Engineer: The target is a NAC domain-containing protein from Mesangiospermae: MENYSEIPNRDDEMELPPGFRFHPTDEELITHYLSKKVVDSGFSAVAIGEVDMNKVEPWELPWRAKMGEKEFYFFCVRDKKYPTGLRTNRATAHGYWKATGKDKEIFRGKTLVGMKKTLVFYRGRAPKGEKSNWVSHEYRLEGKFSLENLPKAVKVIDYH

The starting minibinder is: DDDDDFDFDDDDDDDDADFEFEGGSGALLRAMARTVRRNARSLREALHMFLDALDEVKNDPRLFRQAKRFFFRKLRRYAAKREARRRAAQ

The two are predicted to dock like this:
């Protein structure tokens, strides 16, 4: 009789010691983790999952994550072509992610290293969906060339 | 928030005596842990560096399990030392 089946049998080898959380800063997520994924598409981090945000509902993300209870981290492989028949590129079966506010610049010292986009999940069909308590931050590298289809990092937060 | 005073006097003999390594894995894992100890400036940074070390061995399941146990034991000791210092400073 398992009361904790919301996050059942995630790799228990990734349970951190008491007092520790995996909580990279925006800059660390970009320069320490995402940069490795961009350079080596085969890179997989022990603390960061991999998902297609169009094929997974936010309530499924906690058990797909490598670790975390209210904050979950993923590399996101972008498949923009698949859902592009709709008004938004971020639709799921049960809702959509909608950007809120302007993208924020992320710096290491005075050097721009990437951008951060904040999104909120809405249930139902765009644009009339019902706002949920799921928030995500989507991170991308910034560089001289805008390379299409580069991987992104996503931090998903459950505010329930 | 005041994690910048990272200063760990880690006694490798105690870790070796208490931890069972398989085959020759002990030398590698101790070397990785020494690199973290010497270079981390905070417990926060030590965590990221230990996770990096785990990433390097993640494709060898037996080594990965040993590395996880050993590195997380080190983190627990570092946290205990920091907590002890904070109590002594009150």
């Amino acid at each position: 009789m398992e009361n904790y089946s919301e996050i059942p049998n995630r790799d228990d080898e990734m349970e951190l010691p008491p007092g520790f959380r995996f909580h990279p800063t925006d800059e660390e997520l970009i320069t320490h983790y995402l940069s490795k994924k961009v350079v080596d598409s085969g890179f997989s981090a022990v603390a960061i999952g991999e998902v297609d945000m169009n094929k997974v509902e936010p309530w499924e993300l906690p058990w797909r994550a490598k670790m975390g209870e209210k904050e979950f981290y993923f590399f996101c492989v972008r498949d923009k072509k698949y859902p592009t028949g709709l008004r938004t590129n971020r639709a799921t079966a049960h809702g959509y992610w909608k950007a809120t506010g302007k993208d924020k610049e992320i710096f290491r010292g005075k050097t721009l290293v990437g951008m951060k986009k904040t999104l909120v999940f809405y249930r139902g069909r765009a644009p009339k969906g019902e706002k949920s308590n799921w928030v995500s931050h989507e991170y991308r590298l910034e560089g001289k060339f805008s390379l299409e289809n580069l991987p992104k990092a996503v931090k998903v937060i459950d505010y329930h | 928030d005041d994690d910048d005073d990272f200063d760990f006097d880690d006694d490798d003999d105690d870790d070796d005596a208490d931890f069972e390594f398989e085959g020759g894995s002990g030398a590698l894992l101790r070397a990785m842990a020494r690199t973290v100890r010497r270079n981390a400036r905070s417990l926060r940074e030590a965590l990221h560096m230990f996770l990096d070390a785990l990433d390097e061995v993640k494709n060898d399941p037996r080594l990965f399990r040993q590395a996880k146990r050993f590195f997380f034991r080190k983190l627990r000791r570092y946290a205990a030392k920091r907590e002890a210092r904070r109590r002594a400073a009150q």

Analyst: Every structure and outcome here is a computed prediction, not a laboratory measurement.

Engineer: What does D52H, in the binder's helix 3, do?

Analyst: Its predicted effect is positive, and it becomes the template for further mutations. The aspartate had a hydrogen bond to target H32 and a salt bridge to K36. Histidine hydrogen-bonds to both and rests against them and Y33, so this patch seems to suit a neutral polar group.

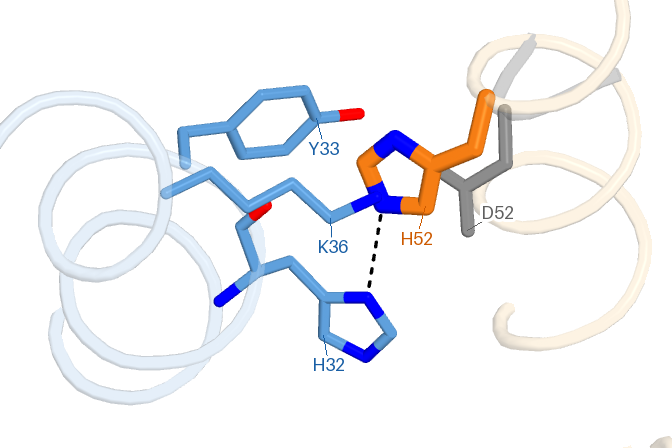
D52H beside target H32, Y33 and K36, with the old side chain gray, the new one orange and target residues blue. These views use one predicted model apiece and draw its polar contacts as dashes; the text counts only contacts that most of the models share.

Engineer: And L75N, in helix 4?

Analyst: It scores far below the template. Leucine lay against target F20, and with asparagine no reliable binding arrangement emerges. A polar amide is probably a poor partner for that hydrophobic ring.

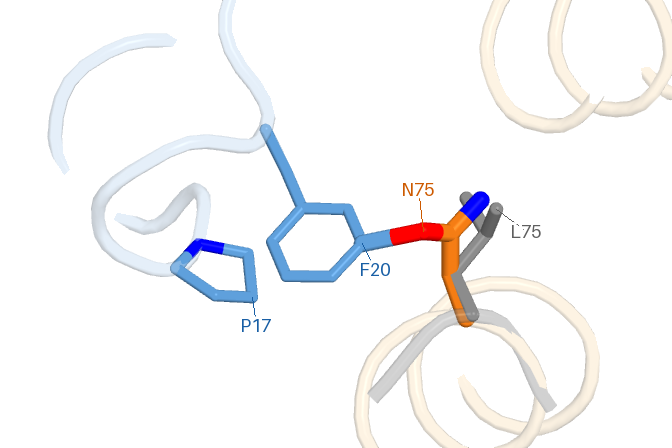
L75N with target P17 and F20.

Engineer: What about A79F, one turn along?

Analyst: The calculation strongly disfavors it. Both alanine and phenylalanine touch target F20, so the contacts alone don't explain the drop. There may be room only for a small side chain.

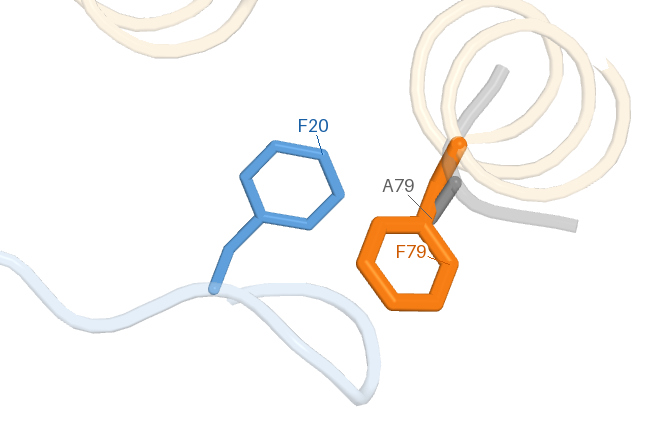
A79F next to target F20.

Engineer: How does L54V+D55E+F72G+R76A fare, across helices 3 and 4?

Analyst: It is predicted to bind much worse, and its placement becomes uncertain. In the template, binder D55 hydrogen-bonds to the target's V46 backbone, F72 covers target M14, L16 and P17, and R76 also meets that proline, while binder L54 makes only glancing contact. Stripping hydrophobic cover could matter, but no mutation is isolated.

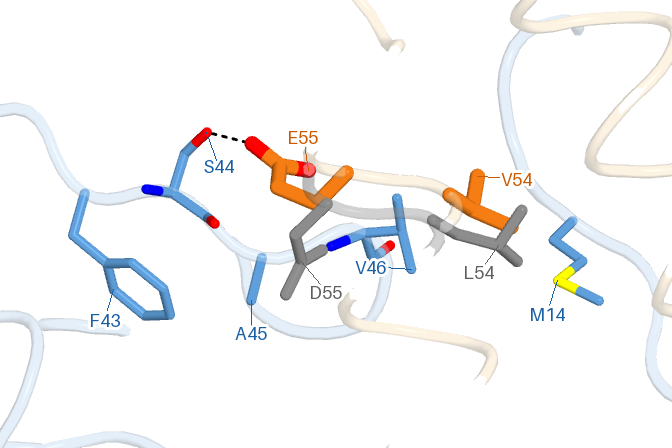
D55E and L54V among target M14, F43, S44, A45 and V46.

Engineer: And L43R+D55M+F64N+F72V, in the same helices?

Analyst: This variant underperforms badly in silico, with no dependable docking. Binder L43 and F64 sat against target F20 and V46 respectively, and both turn hydrophilic. Methionine cannot mimic D55's hydrogen bond, and valine offers less surface than F72. Any of these could contribute.

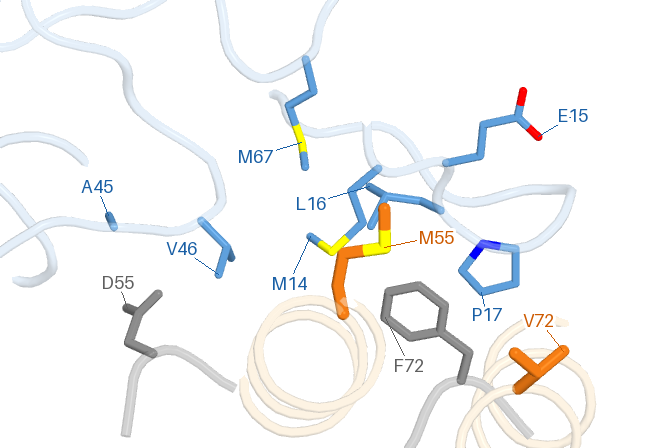
D55M and F72V, laid onto the earlier design's pose, near target M14, L16, P17, A45 and V46.

Engineer: What happens with L43P+R44N+H52A+F64R?

Analyst: The predicted effect is strongly negative, and the binder shifts. Binder R44 had a salt bridge to target E28 and a hydrogen bond to the H23 backbone, and asparagine keeps neither. A52 lets go of target H32, Y33 and K36, and R64 only grazes target V46, though P43 still meets target F20. The losses probably add up.

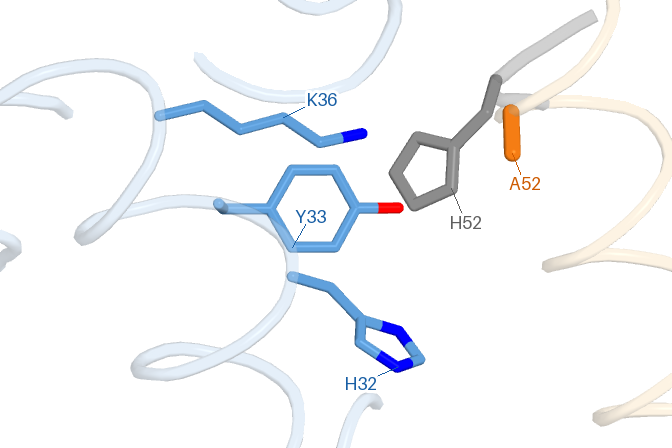
H52A facing target H32, Y33 and K36.

Engineer: How about H48F+H52Q+D55T+F72Y?

Analyst: It scores below the template. In helix 3, F48 gives up histidine's hydrogen bonds to target E28 and Y33, and Q52 leaves the target's H32 patch for F43. T55 preserves the bond to the target's V46 backbone, while Y72 loses target M14. The blame can't be assigned to one mutation.

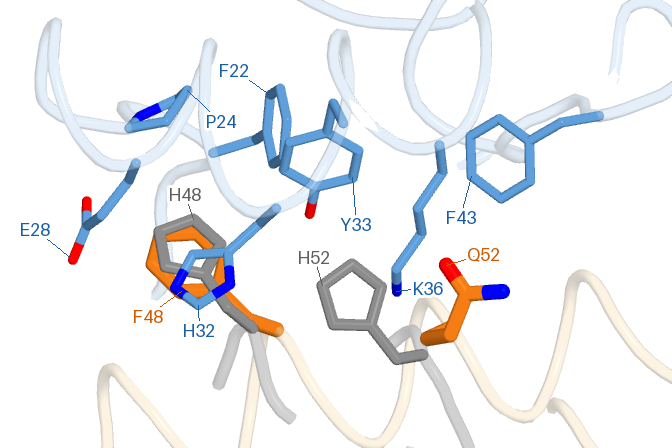
H48F and H52Q with target F22, P24, E28, H32, Y33, K36 and F43.

Engineer: What of L43F+R44K+K58R+F64Y?

Analyst: It is heavily disfavored by the calculation, which finds no trustworthy complex. In the template, these positions engage target F20, E28, S44 and V46 respectively, with K58 reaching from a binder loop. Each replacement is chemically similar to the original, which suggests that shape matters at one or more of them.

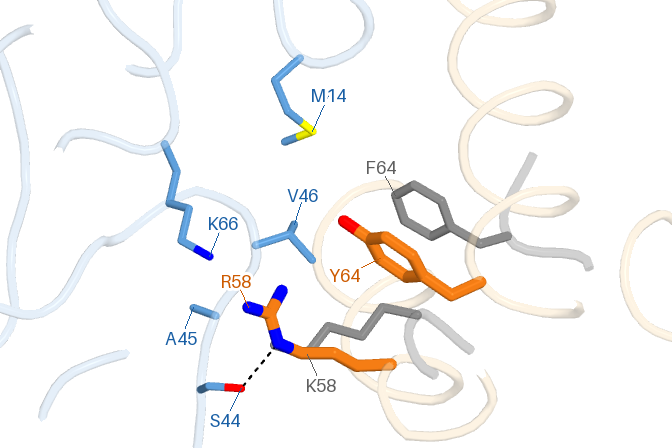
K58R and F64Y near target M14, S44, A45, V46 and K66.

Engineer: And D13E+H48F+K58Q+F71A?

Analyst: This outperforms the template in silico, and all four mutations carry forward alongside D52H. F48 lies against target E28, H32 and Y33 without histidine's hydrogen bonds, so aromatic packing appears sufficient. Q58 keeps the bond to the target's S44 backbone. Binder positions 13 and 71 have no lasting target contact before or after. New salt bridges join binder E56 to target K36, and binder K68 to target D11 and E13. Which mutation helps is unresolved.

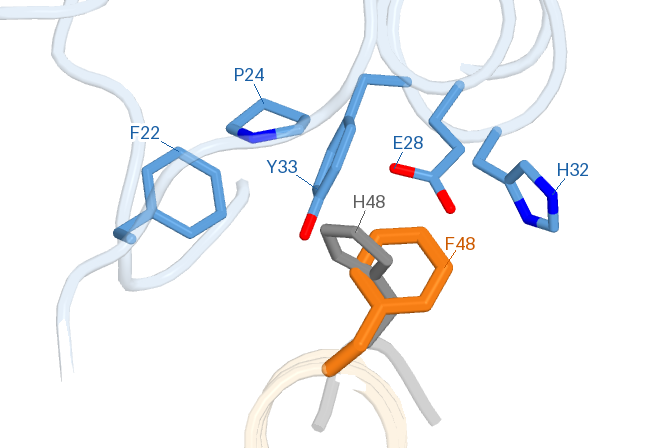
H48F among target F22, P24, E28, H32 and Y33.

Engineer: What does E20D+M49L do, in a loop and helix 3?

Analyst: The predicted effect is neutral, so the template stays. Neither position holds on to the target in either form, which probably explains it, despite some contact changes elsewhere.

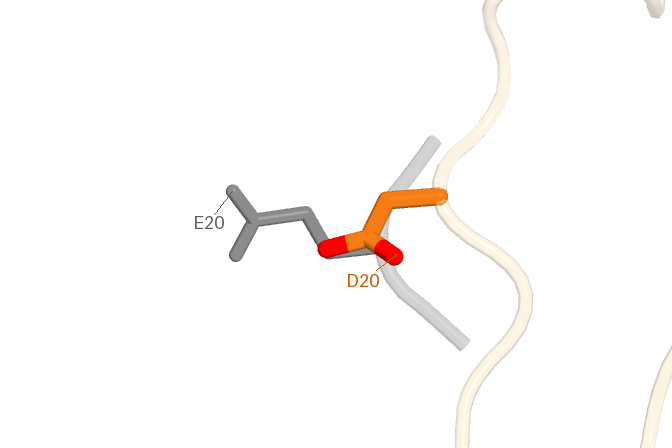
E20D, with no target residue close enough to draw.

Engineer: And the charge reversal E56R in helix 3?

Analyst: It scores about level with the template and isn't kept. Glutamate's salt bridge to target K36 disappears, and arginine finds no stable partner. That bridge appears dispensable.

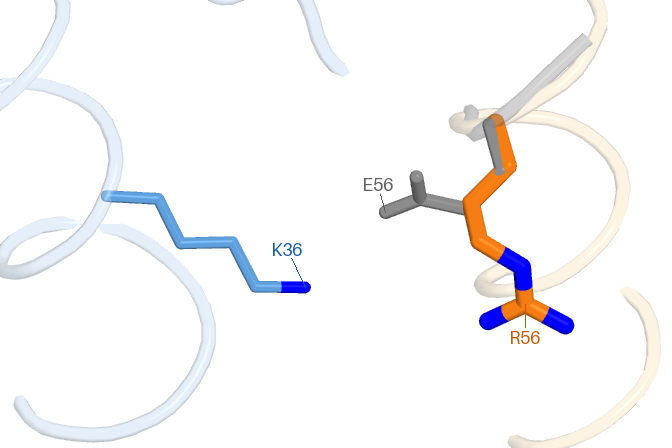
E56R with target K36.

Engineer: How does M32E+R44N+F48H+H52A compare?

Analyst: It is predicted to bind worse. N44 loses the salt bridge to target E28, and A52 leaves target H32 and only brushes K36. H48 regains a hydrogen bond to target Y33, while binder position 32, in helix 2, stays off the interface. R44N and H52A now share two disfavored variants, which casts suspicion on them without separating their effects.

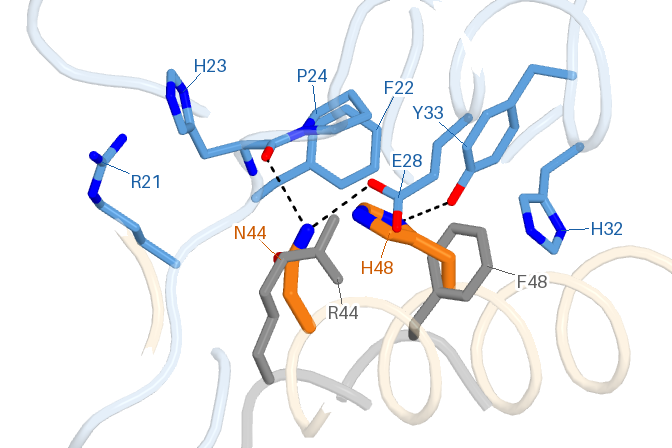
F48H and R44N near target R21, F22, H23, P24, E28, H32 and Y33.

Engineer: What about L43P+R69A?

Analyst: The calculation has no real preference, and the template stands. Proline touches target F20 as leucine did, and A69 loses only a faint contact with target E13. So L43P alone probably didn't cause the drop in its earlier combination.

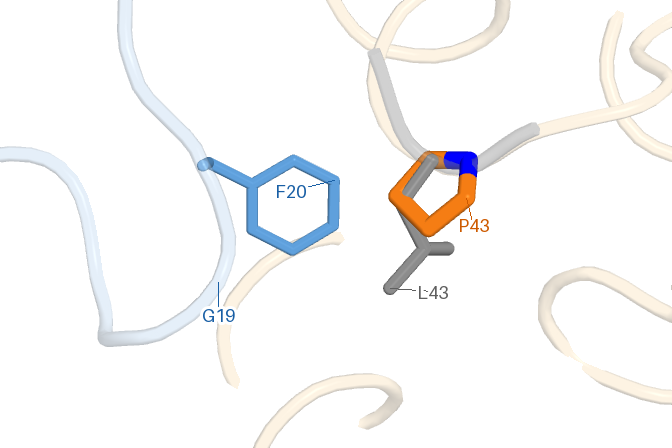
L43P beside target G19 and F20.

Engineer: And L47Y+K68Y, in helices 3 and 4?

Analyst: It scores far below the template, and the binder can't be placed with confidence. L47 nestled against target L16 and F20, while K68 paired with target D11 and E13. One tyrosine brings bulk and a hydroxyl to a hydrophobic site, and the other removes a complementary charge. Either might be responsible.

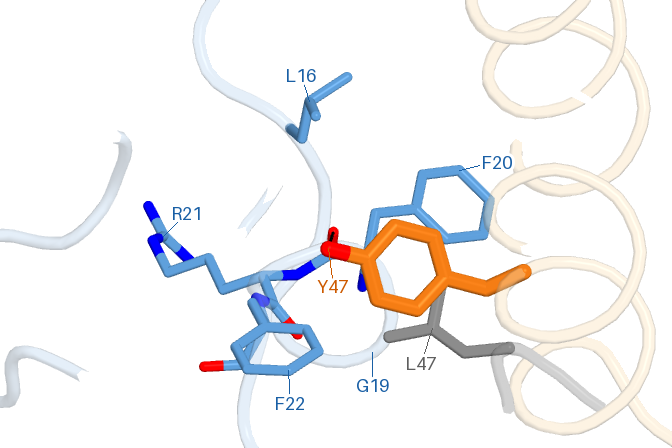
L47Y with target L16, G19, F20, R21 and F22.

Engineer: What comes of L47F+L75V?

Analyst: It underperforms in silico. F47 retains target L16 and F20 and adds R21, F22 and M67, while V75 keeps leucine's partners, target P17 and F20. These contacts don't account for the decline, though the leucines may simply fit better.

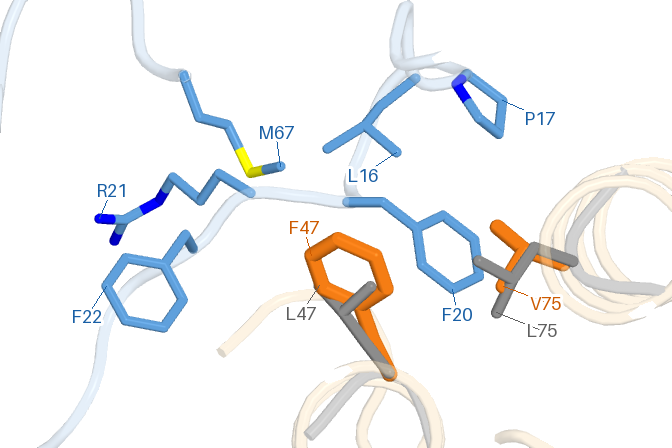
L47F and L75V among target L16, P17, F20, R21, F22 and M67.

Engineer: And D5A+H52S, in a loop and helix 3?

Analyst: The calculation favors it, and both mutations are kept. In the template, H52 now merely leans on target H32, whereas serine hydrogen-bonds to it. Binder position 5 has no persistent contact either way, but nearby D2 gains a hydrogen bond to target H23. Either mutation could supply the benefit.

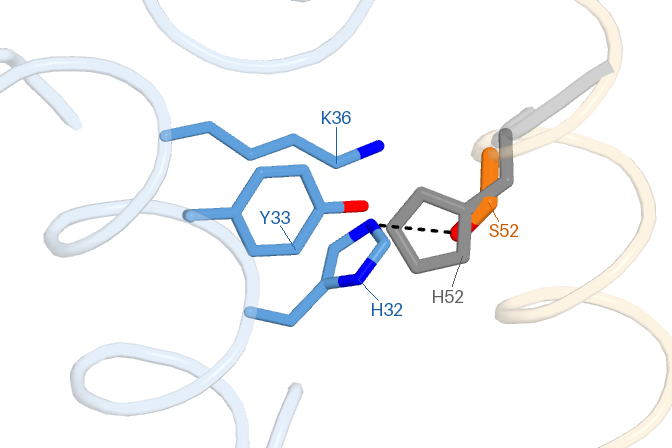
H52S facing target H32, Y33 and K36.

Engineer: Which design is best overall?

Analyst: That variant, which is D5A+D13E+H48F+D52S+K58Q+F71A relative to the start. It scores far above the starting design and has a confidently predicted interface: DDDDAFDFDDDDEDDDADFEFEGGSGALLRAMARTVRRNARSLREALFMFLSALDEVQNDPRLFRQAKRFAFRKLRRYAAKREARRRAAQ

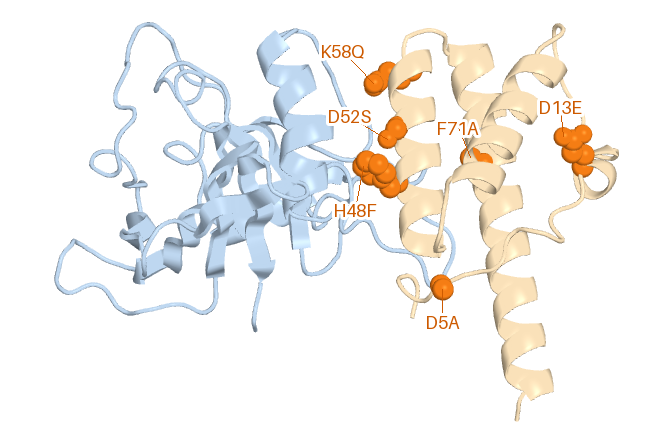
The whole final complex, with the target pale blue, the binder pale orange and side chains that differ from the start as orange spheres.

Engineer: So what does this target want from a binder?

Analyst: The predictions favor a closely fitted hydrophobic face on helices 3 and 4. Binder L43, L47, L75 and A79 surround target F20, with leucine preferred at 47 and 75, a small side chain at 79, and proline tolerated at 43. Binder F72 covers target L16 and P17, binder L51, L54 and F64 meet target V46, and an aromatic ring at 48 lies against target H32 and Y33.

Around that face, the favored designs keep polar links: R44 to target E28, D55 to the target's V46 backbone, Q58 or lysine to its S44 backbone, and K68 to target E13. At 52 they use histidine or serine beside target H32, while alanine and glutamine appear only in disfavored combinations.

The clearest things to avoid are polar asparagine at 75 and bulky phenylalanine at 79. Aromatics at 47, smaller side chains at 72, and replacing R44, D55 or F64 also look unfavorable in the predictions, though that evidence comes only from combined mutations.